Q: The target is a sensory transduction regulator from Streptococcus suis, possibly just one domain of it, and the binder is a 66-residue minibinder.

Target: MDRLNECFQTFMREDGFLMKIIEEEEAYKYLGRLSIAPDRLIDFSLLIPKSPDTEVVQIVFDKLGIQDQNHSREEWLEFINQMNLEHGIHYYFCLKEDGSIFARYVLPIRPSNVSLIYDLIRVGSGVIRRFIDEMEERFLVNQE

Starting binder: SEELREALRELLEEVRRDGSIDKDTAMLKLSRILWAFGINRAFELIRFDVIDDPVEIVERVLRRFQ

Modelled complex:
Amino acid sequence: MDRLNECFQTFMREDGFLMKIIEEEEAYKYLGRLSIAPDRLIDFSLLIPKSPDTEVVQIVFDKLGIQDQNHSREEWLEFINQMNLEHGIHYYFCLKEDGSIFARYVLPIRPSNVSLIYDLIRVGSGVIRRFIDEMEERFLVNQE
Amino acid sequence: SEELREALRELLEEVRRDGSIDKDTAMLKLSRILWAFGINRAFELIRFDVIDDPVEIVERVLRRFQ
Repeated sequence: MDRLNECFQTFMREDGFLMKIIEEEEAYKYLGRLSIAPDRLIDFSLLIPKSPDTEVVQIVFDKLGIQDQNHSREEWLEFINQMNLEHGIHYYFCLKEDGSIFARYVLPIRPSNVSLIYDLIRVGSGVIRRFIDEMEERFLVNQE
Repeated sequence: SEELREALRELLEEVRRDGSIDKDTAMLKLSRILWAFGINRAFELIRFDVIDDPVEIVERVLRRFQ
């Protein structure tokens, strides 16, 4: 069993949190959900590599929004760029070809530092909350 | 705090009584309670696929504050 994955599972058990784990060819994929506001829950995923030579983890917040039909792709790309400049602390935002938006952070983690994964997910909740608030204010002002 | 535990117990009874409250609704109601008491971190790593029963979800959250 991969030492990084073992250490992270031990850390999570000690904190009493449960995440679904899906084993993939090259990684363990953890699926979680967090509250970014009283009325807003968001899903995230964590990829922990199986190989001991690649202690690089990935944290993804997917489905942050979707490009609407009332604004051009250029307007959305400008917004994404602005968010990366002003609010891209650790995480970077991307607009996919299908118009959906995600945020991702890729970083090296050693087994002795697995608690950093939890801290970065927590920081991500604030970053994502800010992104969604700005996006809704700019493009979806009539959304309540 | 005892106020938090009372709020969670009330939610537990509501979810037990109202079989139409699904997992997502229960998690949103939990989120509102936890945020009202300044506990936004306890909720962030609960994965709905592991626990499907809204009653069990609320029970587990309540146990964390015993």

How does the starting design sit?

A: Every structure and binding verdict here is computed, not measured. The binder's second helix lies along a target strand and the following loop. Binder D24 and R32 form salt bridges with target R33 and D39. Binder S31 and W35 hydrogen-bond to target S35, and binder V50 rests against target L18 and M19.

Q: Each round edits the reference, the best design so far. What does F43->L do in the binder's third helix?

A: Predicted affinity holds about level, so the reference stays. Either side chain only grazes target L34, which may leave little to gain or lose.

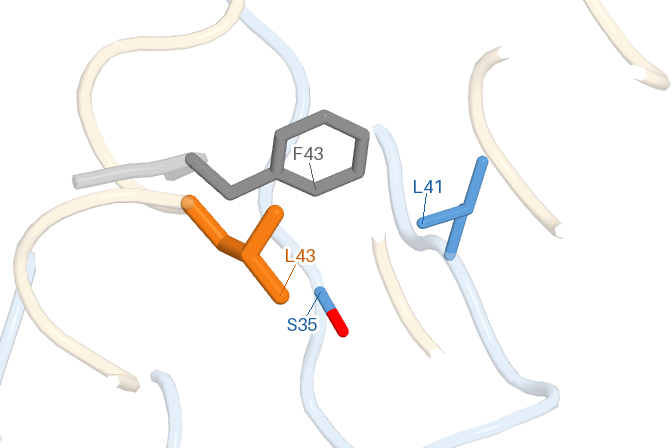
F43->L near target S35 and L41, with the old side chain gray, the new one orange and target residues blue. Here and below, any dashes link polar atoms that lie close in one sampled model; the discussion ignores those that don't recur across predictions.

Q: What about S31->N/F43->L?

A: Predicted affinity rises, and both edits carry forward. Binder N31 keeps serine's hydrogen bonds to target S35 and the backbone of A37 and P38, and also reaches target L41. Binder L43 now packs against target L34 and Y118, and binder A42 gains a backbone hydrogen bond with target S35. Since F43->L alone changed little, asparagine probably matters here.

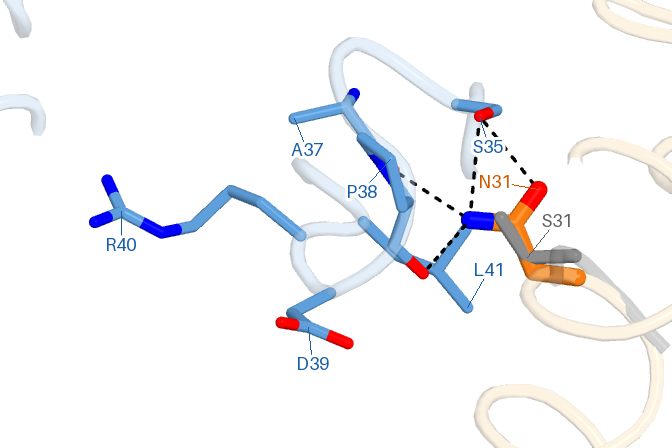
S31->N beside target S35, A37, P38 and L41.

Q: And R41->D/A42->P, in the loop before the third helix?

A: The pair comes out ahead in the prediction and becomes the reference. Binder R41 hardly met the target, whereas D41 forms a salt bridge with target R122. Binder P42 keeps the backbone bond to target S35 and adds packing against S125. Charge pairing and a stiffer loop could both help, but their shares are unknown.

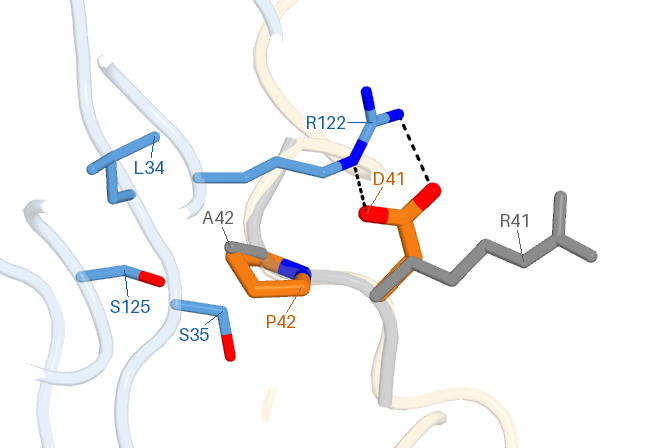
R41->D/A42->P with target S35, R122 and S125.

Q: How does R63->E fare in the fourth helix?

A: It is about even by the score and is not kept. Neither residue makes lasting contact with the target.

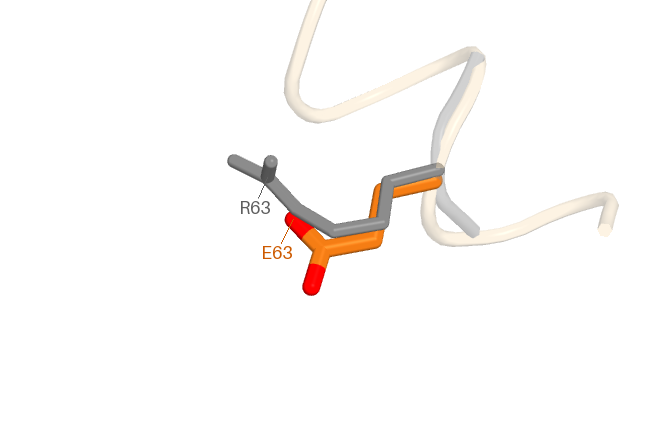
R63->E, with no target residue close enough to draw.

Q: What happens with I46->Q in the third helix?

A: Predicted affinity rises, giving a new reference. Isoleucine packed against target F17, M19 and F44. Glutamine still touches F17, adds G32, and hydrogen-bonds to the target backbone at L18 and R33. Its amide probably satisfies backbone groups that a hydrocarbon cannot.

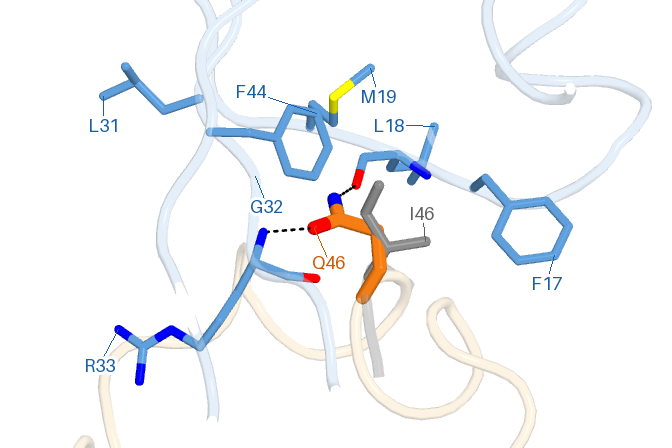
I46->Q among target F17, L18, M19, G32 and R33.

Q: And L43->Q/R47->E, in the same helix?

A: This is inferior by the score and is dropped. Binder L43 packed against target F17, L34, F44 and R122, while glutamine keeps only the L34 packing and hydrogen-bonds to R122. Position 47 stays marginal, and binder Q46 loses its bond to target R33. Despite new contacts with target R129, a polar group may suit this largely hydrophobic patch poorly, though neither edit is isolated.

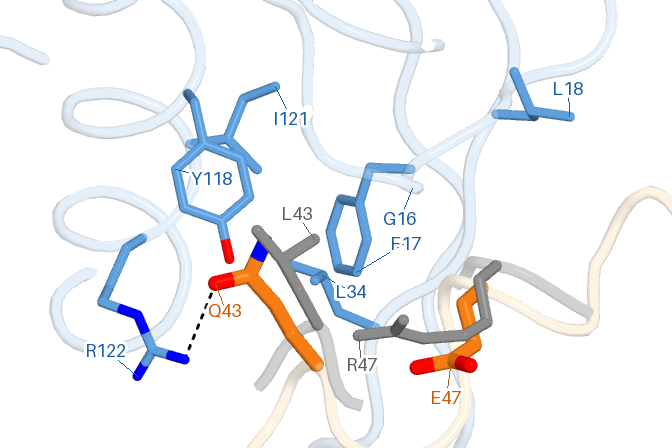
L43->Q/R47->E near target G16, F17, L34 and R122.

Q: What about L43->M/R47->M?

A: Predicted affinity scarcely moves, and the reference stands. Binder M43 trades target F17 and F44 for Y118 and I121, plausibly an even hydrophobic exchange. M47, like arginine, only skims target G16, F17 and L18.

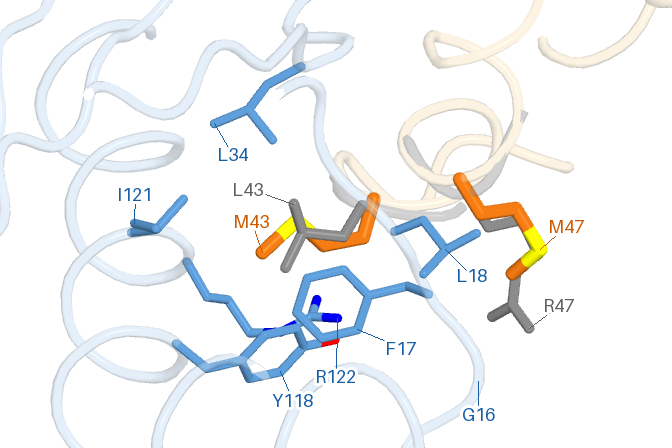
L43->M/R47->M near target F17, L34, Y118 and I121.

Q: How about D24->Q/D49->L, in the second and third helices?

A: It comes out behind in the prediction and is set aside. Both binder aspartates formed salt bridges with target R33. Q24 offers a hydrogen bond instead, and L49 packs against target G32 and R33. Binder D52 also loses its bridge to target K20. Lost charge pairing is the likely cost.

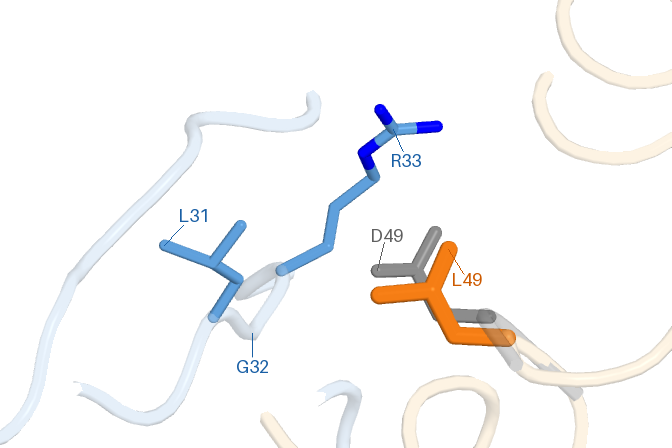
D49->L beside target L31, G32 and R33.

Q: What does L43->F do at this point?

A: Predicted affinity rises, so phenylalanine returns to the reference. The ring keeps target F17, L34 and R122 and exchanges F44 for Y118 and I121, although binder Q46 loses its bond to target R33. The same two residues tied in the starting design, so the intervening edits may have positioned the ring to fill this patch.

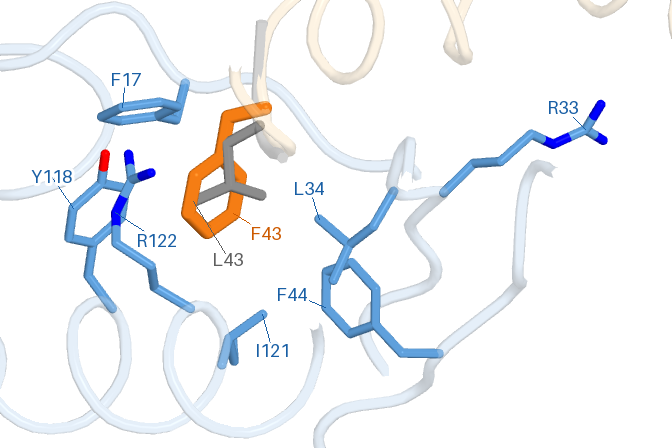
L43->F among target F17, L34, Y118, I121 and R122.

Q: And N31->Q?

A: Predicted affinity falls sharply, and N31 stays. Glutamine still bonds to target S35 and A37 but loses the P38 backbone bond and the L41 packing. Binder W35 also loses its bond to target S35. One extra methylene seems enough to upset this network.

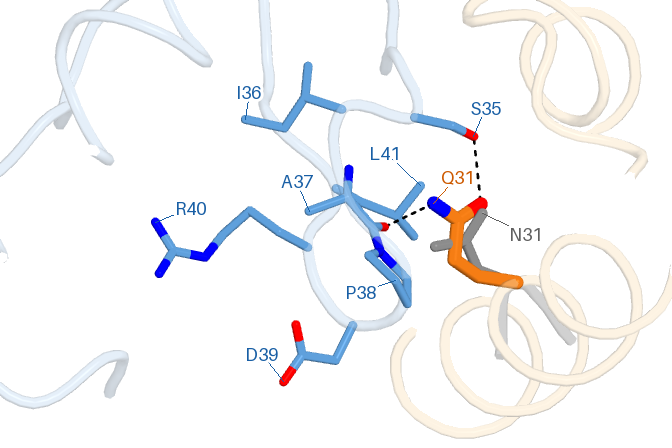
N31->Q beside target S35, A37, P38 and L41.

Q: What follows from R47->P?

A: The two designs tie in the prediction, so arginine remains. Binder R47 now hydrogen-bonds to the backbone of target G16, while proline merely brushes G16 and L18. That bond apparently contributes little.

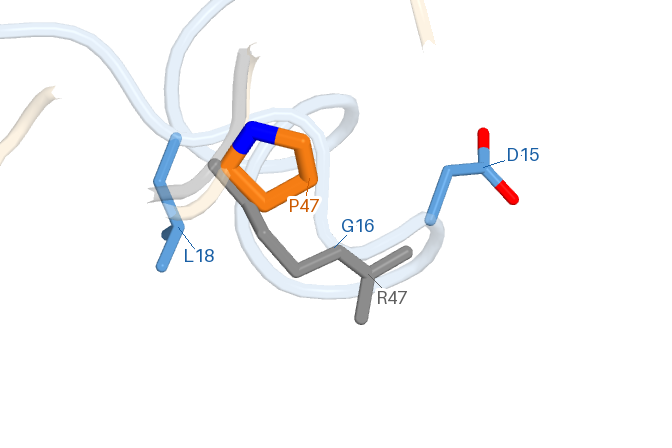
R47->P near target D15, G16 and L18.

Q: What about N31->Y/V50->Y?

A: It is far inferior by the score and is discarded. Binder N31 had its hydrogen-bond network, and loop residue V50 lay against target L18, M19 and K20. Neither tyrosine can be placed with confidence, so crowding is only a guess, and either edit could be responsible.

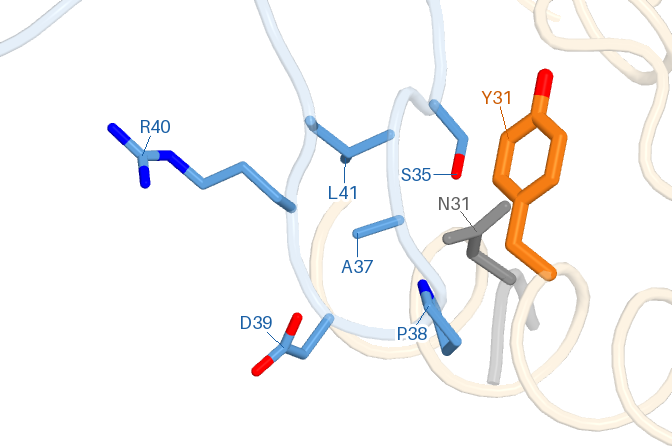
N31->Y near target S35, A37, P38 and L41.

Q: How does D41->Y fare?

A: Predicted affinity falls, and aspartate stays. Tyrosine gives up the salt bridge with target R122 for a hydrogen bond to target Y118, which suggests that the negative charge matters here.

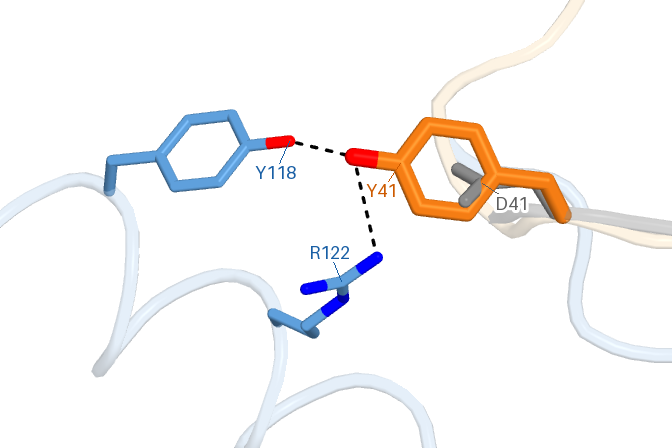
D41->Y with target Y118 and R122.

Q: And D49->W?

A: Tryptophan comes out behind in the prediction and is not adopted. It spreads over target K20, L31, G32 and R33 but cannot keep aspartate's salt bridge with R33. Broader contact apparently fails to repay the lost charge pair.

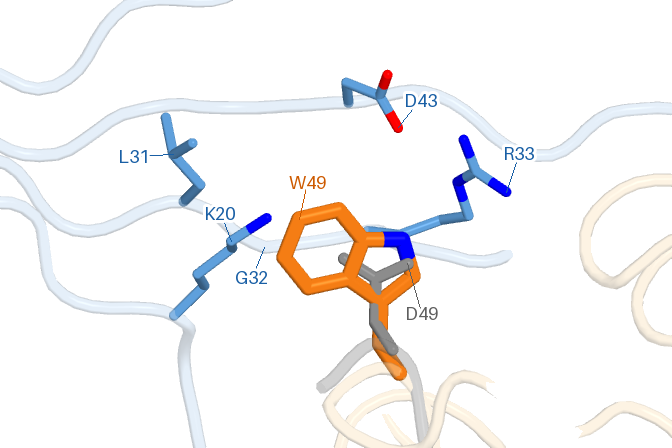
D49->W against target K20, L31, G32 and R33.

Q: What does R32->K do in the second helix?

A: Predicted affinity is essentially unchanged, as is the reference. Binder R32 by now only grazes target P38 and D39, whereas lysine forms a salt bridge with D39. The contacts do not explain why that brings no gain.

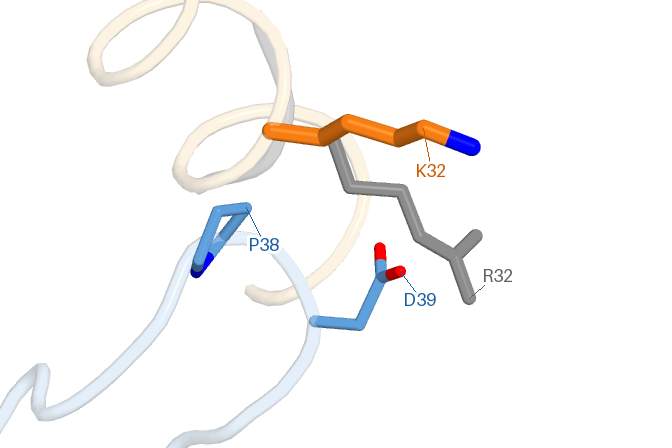
R32->K near target P38 and D39.

Q: What about N31->S?

A: Serine is inferior by the score, so asparagine remains. The hydrogen bonds to target S35, A37 and P38 survive, but the packing against target L41 goes, and new contacts from binder R32 and Q46 do not compensate. This single edit supports the idea that asparagine's slightly longer reach is useful.

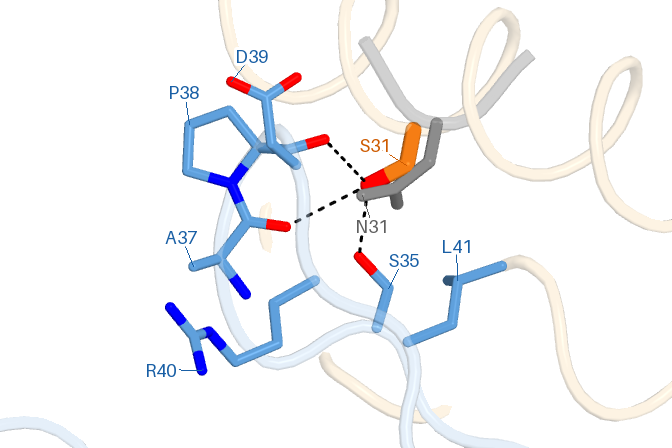
N31->S beside target S35, A37, P38 and L41.

Q: And D24->I/P42->M?

A: Predicted affinity falls, and neither edit is kept. Binder I24 hardly reaches target R33, where aspartate made a salt bridge. Binder M42 retains proline's contacts with target S35 and S125 and adds R122. The lost charge, a looser loop or both could be responsible.

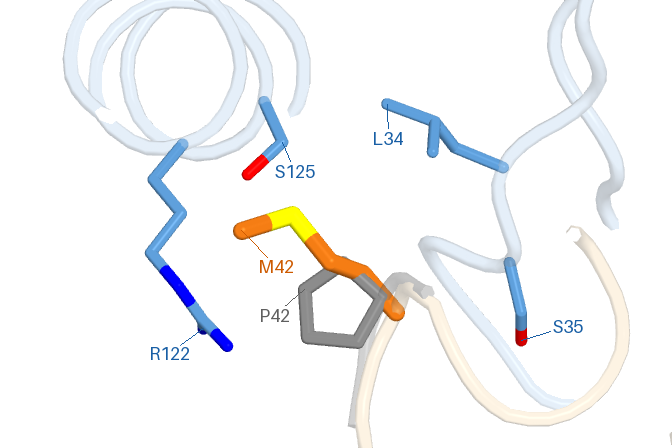
P42->M near target S35, R122 and S125.

Q: How does P42->I do?

A: It comes out behind in the prediction, leaving proline in place. Isoleucine keeps the contacts with target S35 and S125 and adds L34 and R122, while binder D49 loses packing against target R33. The local contacts do not explain the drop, but proline may help by restricting the loop's shape.

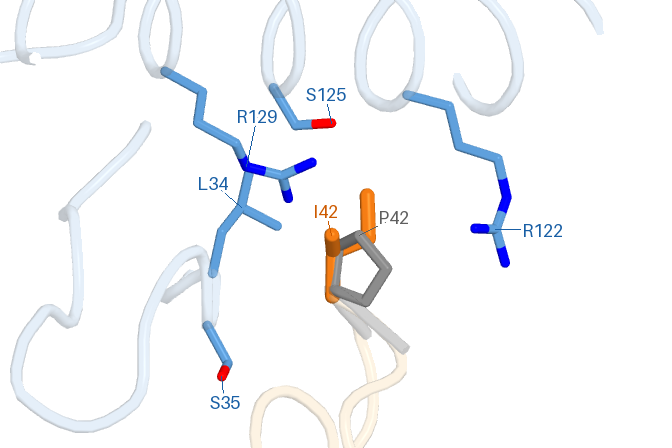
P42->I among target L34, S35, R122 and S125.

Q: What about N31->Y/W35->Y?

A: Predicted affinity falls steeply, and the reference holds. Binder Y31 packs against target S35 and L41 but makes none of asparagine's hydrogen bonds. Binder Y35 bonds to the backbone of target A37 but loses tryptophan's S35 bond and I36 packing. Breaking the network around target S35 is the likely cause, though the edits cannot be separated.

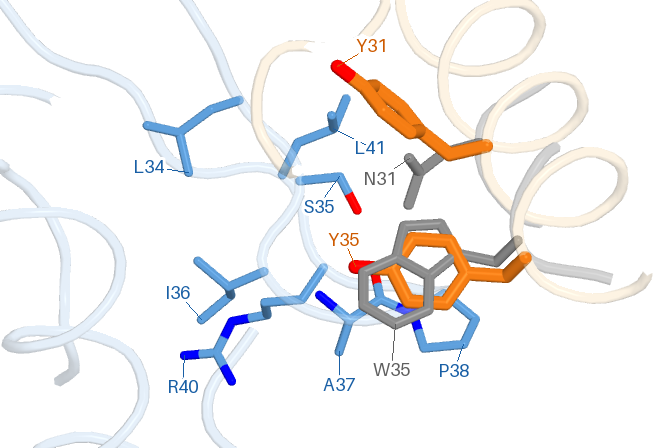
N31->Y/W35->Y along target S35, I36, A37, P38 and L41.

Q: Which design is best overall?

A: The one carrying S31->N/R41->D/A42->P/I46->Q, with F43 as it began. Its predicted affinity is far above that of the start, and its interface is modeled with confidence.

Final binder: SEELREALRELLEEVRRDGSIDKDTAMLKLNRILWAFGINDPFELQRFDVIDDPVEIVERVLRRFQ

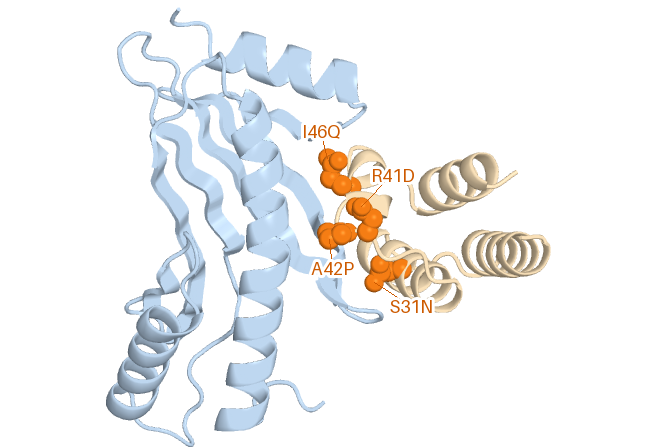
The final complex, with the target pale blue, the binder pale orange and side chains that differ from the start as orange spheres.

Q: What does this target want from a binder?

A: The predictions favor a compact amide at binder position 31, bonding to target S35 and the A37 and P38 backbone while touching L41. Binder W35 shares that network, though it is never varied alone. They also favor proline at binder 42, phenylalanine at 43 against the patch of target F17, L34, Y118 and I121, and glutamine at 46 to meet the target backbone at L18.

Target arginines call for acidic partners: binder D41 for R122, and D49 for R33, probably helped by D24, which is only changed alongside other edits. Binder positions 32, 47 and 63 tolerate the substitutions tried.

The changes to avoid are anything longer than asparagine at binder 31, neutral replacements for those aspartates, and possibly a polar side chain at 43. At binder 42 and 49, touching more of the target still lowers predicted affinity, so shape and charge appear to count for more than added bulk.